Q: The target is an archaeal SWIM-type domain-containing protein: MPMPDWIIEWIEKDRLVRNKYKISRKYLRRSKSMQFIEGEKKQDSEEWAWFKYMVISKKYGKYWVRYTDGLYECNCPFFSHRGICSHILGIAQLIDVWPKKETIFPSQKND

The starting antibody Fv, numbered sequentially along each chain, is: VH: EVTLKESGPALVKPTQTLTLTCTFSGFSLSDVRTAVGWIRQPPGKALEWLANISGRYLNIYNPSLKNRLTISKDTSKNQVVLTMTNMDPVDTATYYCAREYSFTFDVWGQGTMVTVSS VL: DIQMTQSPSSLSASVGDRVTITCLASEDILQSLAWYQQKPGKAPKLLIYAADKLQSGVPSRFSGSGSGTDYTLTISSLQPEDFATYYCQQLLKSPYTFGGGTKVEIK

Predicted structure:
């Protein structure tokens, strides 16, 4: 499952994001820690319009991950700080659905 | 300060279409972490969630009412509009709009009473 | 649909009493639950989110607890302004259903 180049670069340059990527690999090994709750596909497509997952950590409790057409969000504090987290990285790797860069880094210079 | 206010008709006849407007301030639906929801409460009864609309134009409806509800927004006017078709006396209720932020309804409008009768 | 069963439907209590209100979900809601207070003629006010987190500006005498299907709102020492109706709501999956309410009245 190819991770987007811009996320690879982010993991390489941000030590805190890199740590969350490592944690996300642990969630992938314990697949029942990432539970699909609800969602809807786009009309006549296998592409998601939106979905919601729950990510369960034995140590830290439960977190909600929502996705809407390229936008991820999570109720964990690290998401509020960085716009990504181990929960989002885990879901993205699990189902091969990645955030769009502009939903995290809104461009005003390129517009 | 976050505020929301509902507006629309106080009286609707059976079979007519209800249109309610939620005008809000202190936040924007361009913030992708926010949504506006509609909730109703029949007199003396419990609250019932109707629909949500988010900054990504994702509309989620209560399945029991899905065929009767349409929710839309005008981001430039900070407004959300709920349309409910084929009104019936059992739809008599106070209708609220509320901000959903971080997976909860944290700020509510004052509500508007809608009576459906002949 | 996830059904939310609230109990009791009403209770009478005195100022200073400890009050406990229960909300039962028909399936595990993973602590995706909110508590609201509503006074007559007014909109609901958020008290507790994510089952046990106190909303900003809400007095510390309010607390929430629970997991799985069983959740509780506690008022540690009832005050005159706490006589109201209380609602729980699950926010795990749509439709985002409410409990039937608990009316707290002056004894």
């Amino acid at each position: 499952m190819p991770m987007p180049d811009w996320i690879i670069e982010w993991i390489e340059k941000d030590r805190l994001v890199r740590n969350k990527y490592k944690i996300s690999r642990k969630y992938l090994r314990r697949s029942k820690s990432m539970q699909f709750i609800e969602g809807e596909k786009k009309q006549d497509s296998e592409e998601w319009a939106w979905f919601k997952y729950m990510v369960i950590s034995k140590k830290y409790g439960k977190y909600w991950v929502r996705y809407t057409d390229g936008l991820y969000e999570c109720n964990c504090p690290f998401f509020s700080h960085r716009g990504i987290c181990s929960h989002i990285l885990g879901i993205a790797q699990l189902i091969d659905v990645w955030p769009k860069k502009e939903t995290i880094f809104p461009s005003q210079k390129n517009d | 300060e976050v505020t929301l206010k509902e507006s629309g008709p106080a009286l609707v006849k059976p079979t007519q279409t209800l249109t309610l407007t939620c005008t809000f301030s202190g936040f924007s639906l361009s913030d992708v972490r926010t949504a506006v929801g509609w909730i109703r409460q029949p007199p003396g009864k419990a609250l019932e969630w109707l629909a949500n609309i988010s900054g990504r134009y994702l509309n989620i409806y209560n399945p029991s009412l899905k065929n009767r509800l349409t929710i839309s927004k005008d981001t430039s006017k900070n407004q959300v509009v709920l349309t409910m078709t084929n009104m019936d006396p059992v739809d008599t209720a106070t209708y609220y709009c509320a901000r959903e932020y971080s997976f909860t309804f944290d700020v509510w409008g004052q509500g508007t009473m809608v009576t459906v009768s002949s | 649909d996830i059904q939310m069963t609230q109990s009791p439907s009403s209770l009478s209590a005195s100022v200073g009493d400890r009050v406990t209100i229960t909300c039962l979900a028909s399936e595990d809601i993973l602590q995706s639950l909110a508590w609201y207070q509503q006074k007559p003629g007014k909109a609901p006010k958020l008290l507790i989110y994510a089952a046990d987190k106190l909303q900003s500006g809400v007095p510390s005498r309010f607390s929430g607890s629970g997991s799985g299907t069983d959740y509780t709102l506690t008022i540690s020492s009832l005050q005159p302004e706490d006589f109201a109706t209380y609602y729980c709501q699950q926010l795990l999956k749509s439709p985002y259903t409410f409990g039937g309410g608990t009316k707290v009245e002056i004894k």

A: All structures and binding outcomes here are computed predictions, not measurements.

Q: What comes of aspartate in place of VL Lys93, with lysine in place of VL Tyr96?

A: VL Lys93 rests against target Ile37 and Glu38, and VL Tyr96 hydrogen-bonds to that glutamate. The predicted effect is strongly negative. No reliable binding arrangement emerges, so repulsion between the new aspartate and target Glu38 is only a possible cause.

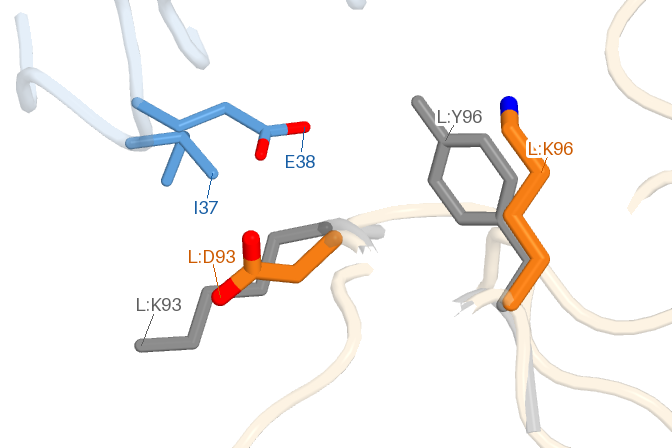
Aspartate in place of VL Lys93 and lysine in place of VL Tyr96 are overlaid on the earlier pose, with old side chains gray, new ones orange, and target Ile37 and Glu38 blue. These views use one predicted model apiece and draw its polar contacts as dashes; some don't hold up in repeat predictions, and the text doesn't count them.

Q: And leucine in place of VL Lys93 alone?

A: Replacing this neighbor of target Ile37 and Glu38 has a strongly negative predicted effect. The mutant cannot be placed with confidence, but a positive charge near the glutamate may matter.

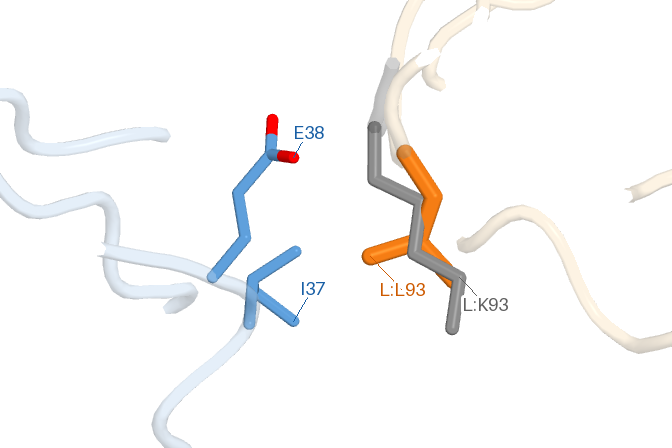
Leucine in place of VL Lys93 is shown with target Ile37 and Glu38.

Q: What about lysine in place of VL Leu91 and isoleucine in place of VL Leu92?

A: Both leucines make backbone hydrogen bonds to target Lys52, and VL Leu92 also touches target Ile37 and Trp64. The predicted effect is negative. The pose is uncertain, though one lysine may be unwelcome beside another.

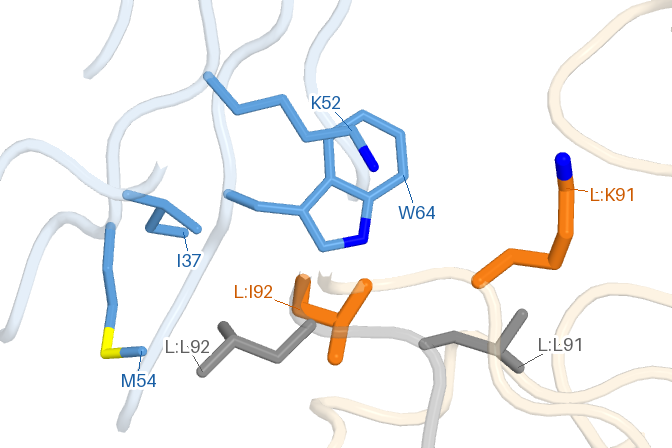
Lysine in place of VL Leu91 and isoleucine in place of VL Leu92 appear with target Ile37, Lys52 and Trp64.

Q: How does tyrosine in place of VH Phe103 fare?

A: This CDR-H3 phenylalanine lies against target Trp64, Arg66 and Glu73. The predicted effect is positive, making this the best design so far. Tyrosine keeps those contacts and adds a hydrogen bond to target Glu73, the likely source of the gain.

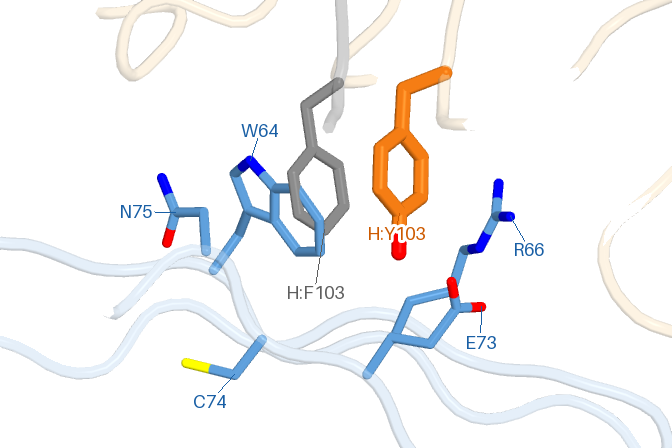
Tyrosine in place of VH Phe103 is shown with target Trp64, Arg66 and Glu73.

Q: What about alanine in place of VH Val32 and aspartate in place of VH Tyr57?

A: The valine touches target Leu71, and the tyrosine target Asp69. The predicted effect is roughly neutral, and neither mutation is kept. Alanine still reaches the leucine, while the new aspartate has no lasting partner. New contacts from VH Arg56 to target Asp69 and VL Leu30 to target Asn75 may compensate.

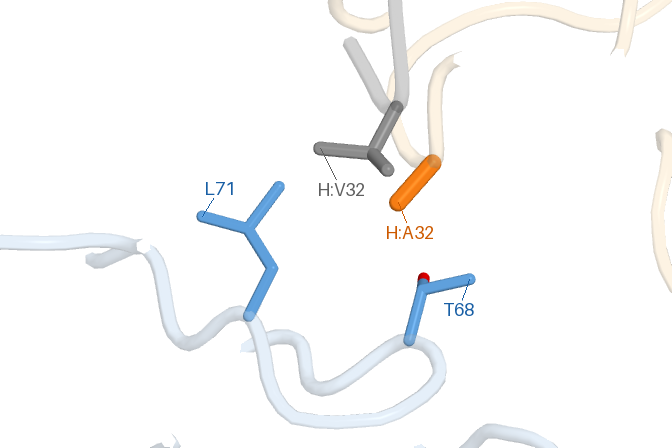
Alanine in place of VH Val32 appears with target Thr68 and Leu71.

Q: And tyrosine in place of VH Ile60?

A: This CDR-H2 isoleucine sits against target Trp50. Here the predicted effect is negative. Tyrosine still meets the tryptophan, but the antibody shifts, perhaps to accommodate the larger ring. VH Tyr103 loses its hydrogen bond, and VL Asp28 its salt bridge to target Lys62.

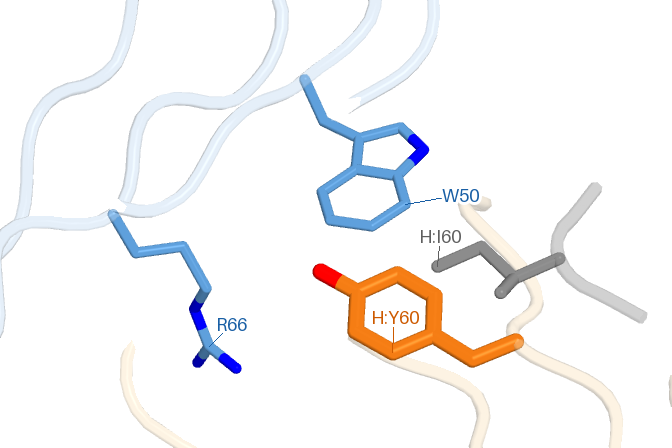
Tyrosine in place of VH Ile60 is shown with target Trp50 and Arg66.

Q: What follows from tryptophan in place of VL Leu92 and threonine in place of VL Ser94?

A: In CDR-L3, the leucine side chain touches target Ile37 and Trp64, while the serine hydrogen-bonds to target Glu38. The pair has a positive predicted effect and is carried forward. Tryptophan extends the packing to target Lys52 and Arg66, whose long, charged side chains plausibly suit a broad aromatic ring. Threonine keeps serine's bonds and adds packing against target Glu38, although VL Tyr96 loses its bond there. This mutant alone cannot divide the credit.

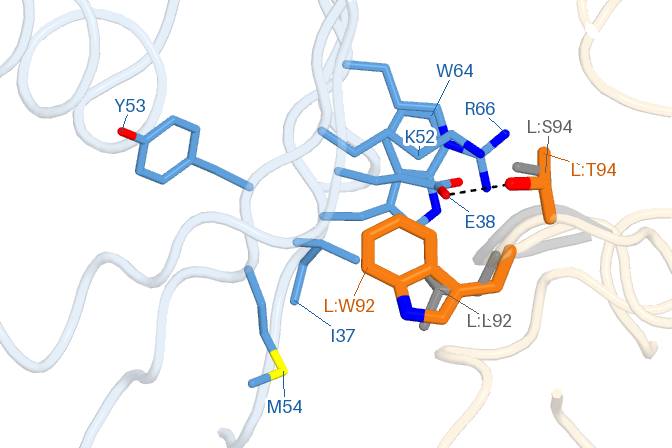
Tryptophan in place of VL Leu92 and threonine in place of VL Ser94 appear with target Ile37, Glu38, Lys52, Trp64 and Arg66.

Q: How about isoleucine in place of VH Val32 and lysine in place of VH Arg33?

A: In CDR-H1, the valine rests on target Leu71, which the arginine only grazes. The predicted effect is positive, and both mutations join the best design so far. Both new residues press against that leucine, suggesting better coverage of its nonpolar surface, though either could be responsible.

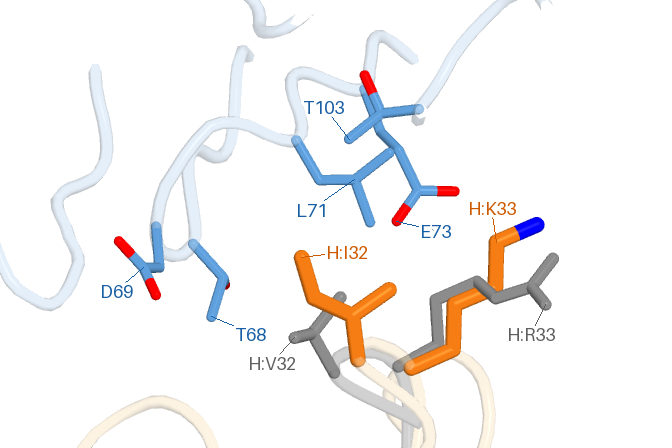
Isoleucine in place of VH Val32 and lysine in place of VH Arg33 are shown with target Asp69 and Leu71.

Q: What about leucine in place of VH Ile60 and phenylalanine in place of VH Tyr103?

A: The isoleucine contacts target Trp50, and the tyrosine bonds to target Glu73. Together the mutations have a strongly negative predicted effect. Losing the hydroxyl may contribute, but there is no dependable pose to explain the result.

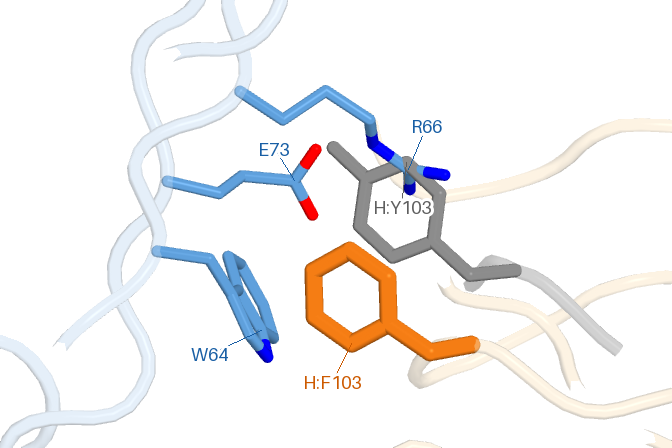
Phenylalanine in place of VH Tyr103 appears with target Trp64, Arg66 and Glu73.

Q: And lysine in place of VH Tyr57, with leucine in place of VL Trp92?

A: The tyrosine now just brushes target Ala49, while the tryptophan spans target Ile37, Lys52, Trp64 and Arg66. The predicted effect is negative. The new lysine finds no stable partner, and leucine gives up the packing against target Lys52 and Arg66, which probably contributes.

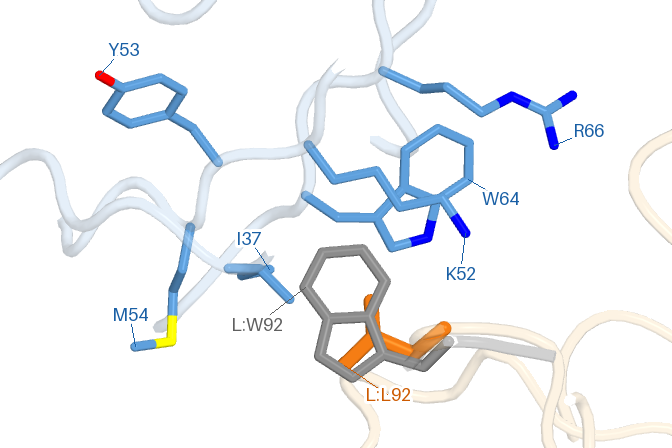
Leucine in place of VL Trp92 is shown with target Ile37, Lys52, Trp64 and Arg66.

Q: What happens with phenylalanine in place of VH Tyr103 and leucine in place of VL Trp92?

A: Both existing rings lie against target Trp64 and Arg66. The predicted effect is negative, and large. The hydrogen bond to target Glu73 disappears, and leucine's side chain reaches only target Ile37. A salt bridge from VH Glu100 to target Arg66 forms but apparently cannot compensate.

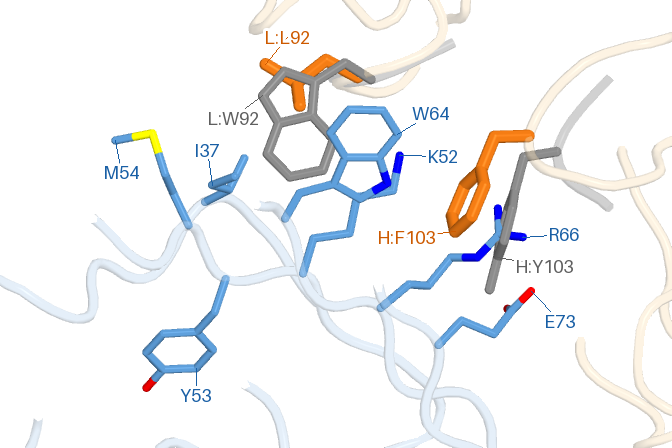
Phenylalanine in place of VH Tyr103 and leucine in place of VL Trp92 appear with target Ile37, Trp64, Arg66 and Glu73.

Q: How about tyrosine in place of VH Arg56 and phenylalanine in place of VH Tyr103?

A: The arginine forms a salt bridge with target Asp69, though it also lies near the like-charged target Lys100. VH Tyr103 bonds to target Glu73. A strongly negative effect is predicted. No trustworthy pose results, so blaming the loss of partners for both acids remains a guess.

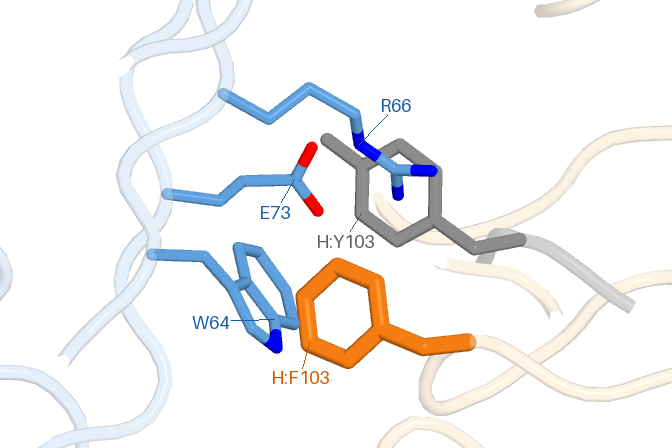
Phenylalanine in place of VH Tyr103 is shown with target Trp64, Arg66 and Glu73.

Q: And tyrosine in place of VH Arg56 with leucine in place of VL Trp92?

A: The arginine pairs with target Asp69, and the tryptophan covers the patch around target Trp64. The predicted effect is again strongly negative. Tyrosine touches target Asp69 and Leu71 but cannot form a salt bridge, and leucine packs only against target Trp64. Both losses may count.

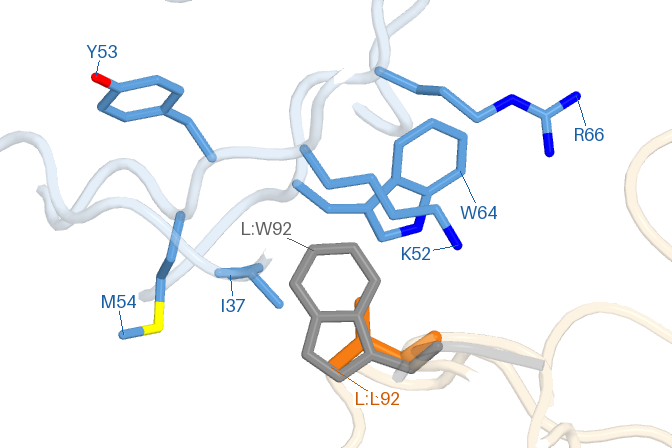
Leucine in place of VL Trp92 appears with target Ile37, Lys52, Trp64 and Arg66.

Q: What about lysine in place of VH Arg56 with leucine in place of VL Trp92?

A: The same contacts around target Asp69 and Trp64 are involved. This mutant's predicted effect is negative. Lysine hardly reaches the aspartate, and leucine covers less than tryptophan. The setback is smaller than with tyrosine, perhaps because the positive charge remains.

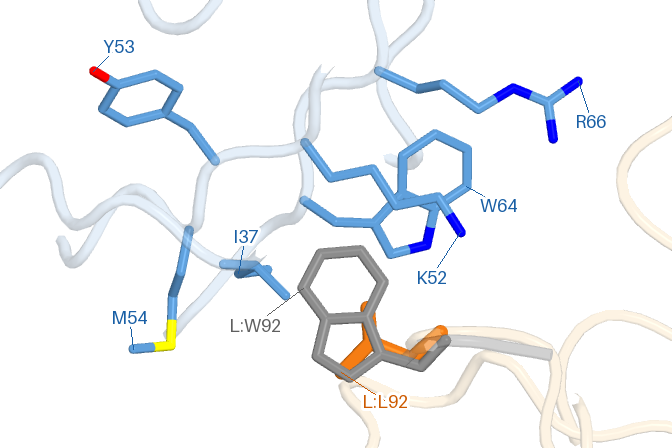
Leucine in place of VL Trp92 is shown with target Ile37, Lys52, Trp64 and Arg66.

Q: What does phenylalanine in place of VH Tyr103 do alone?

A: The tyrosine lies against target Trp64, Arg66 and Glu73, hydrogen-bonding to the last. The predicted effect is strongly negative. The ring contacts survive, but the bond goes, and VH Ile32 and VH Lys33 leave target Leu71. The hydroxyl may therefore help position the wider interface.

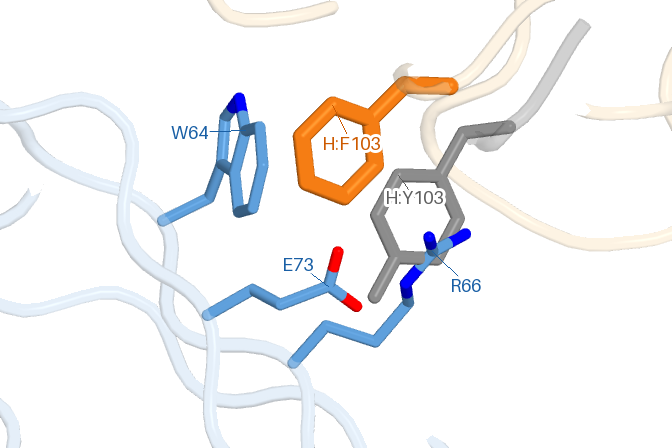
Phenylalanine in place of VH Tyr103 appears with target Trp64, Arg66 and Glu73.

Q: And serine in place of VL Trp92?

A: The tryptophan spans target Ile37, Lys52, Trp64 and Arg66. Replacing it has a strongly negative predicted effect. Serine retains only the backbone hydrogen bond to target Lys52, and the antibody moves, suggesting that the large ring helps seat it.

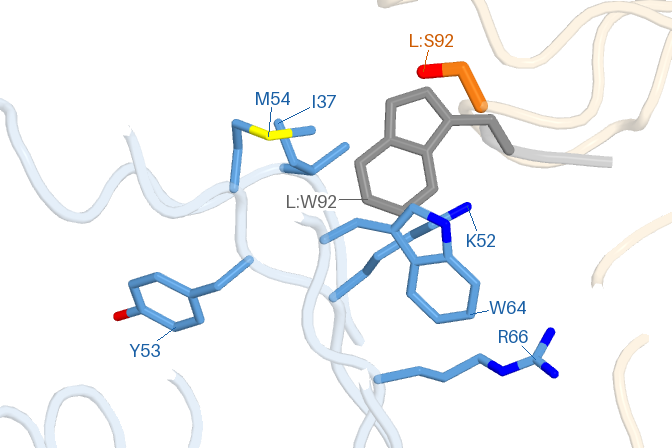
Serine in place of VL Trp92 is shown with target Ile37, Lys52, Trp64 and Arg66.

Q: Which design is best overall?

A: It carries VH Ile32, Lys33 and Tyr103 with VL Trp92 and Thr94. Its interface is confidently modelled, and its predicted binding is far better than at the start.

Its sequence is: VH: EVTLKESGPALVKPTQTLTLTCTFSGFSLSDIKTAVGWIRQPPGKALEWLANISGRYLNIYNPSLKNRLTISKDTSKNQVVLTMTNMDPVDTATYYCAREYSYTFDVWGQGTMVTVSS VL: DIQMTQSPSSLSASVGDRVTITCLASEDILQSLAWYQQKPGKAPKLLIYAADKLQSGVPSRFSGSGSGTDYTLTISSLQPEDFATYYCQQLWKTPYTFGGGTKVEIK

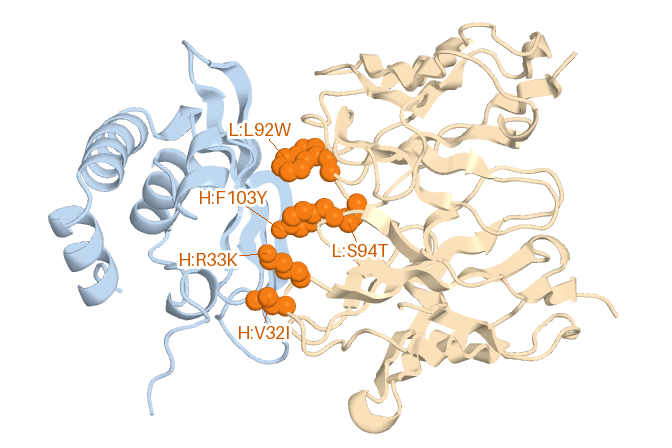
The final complex shows the target in pale blue and the antibody in pale orange, with mutated side chains as orange spheres.

Q: What does this target want from a binder?

A: The predictions favor aromatic rings over the target strand bearing Trp64 and Arg66: tryptophan at VL 92 for broad packing, and tyrosine at VH 103 for its bond to target Glu73. These have the clearest support.

Around them, the predictions favor VH Ile32 and Lys33 against target Leu71, VH Arg56 paired with target Asp69, and VH Ile60 against target Trp50. VL Lys93 and Thr94 suit the patch at target Ile37 and Glu38. Several of these preferences rest only on paired mutations.

They disfavor shrinking VL 92, removing the hydroxyl at VH 103, putting tyrosine at VH 60 or giving up the lysine at VL 93.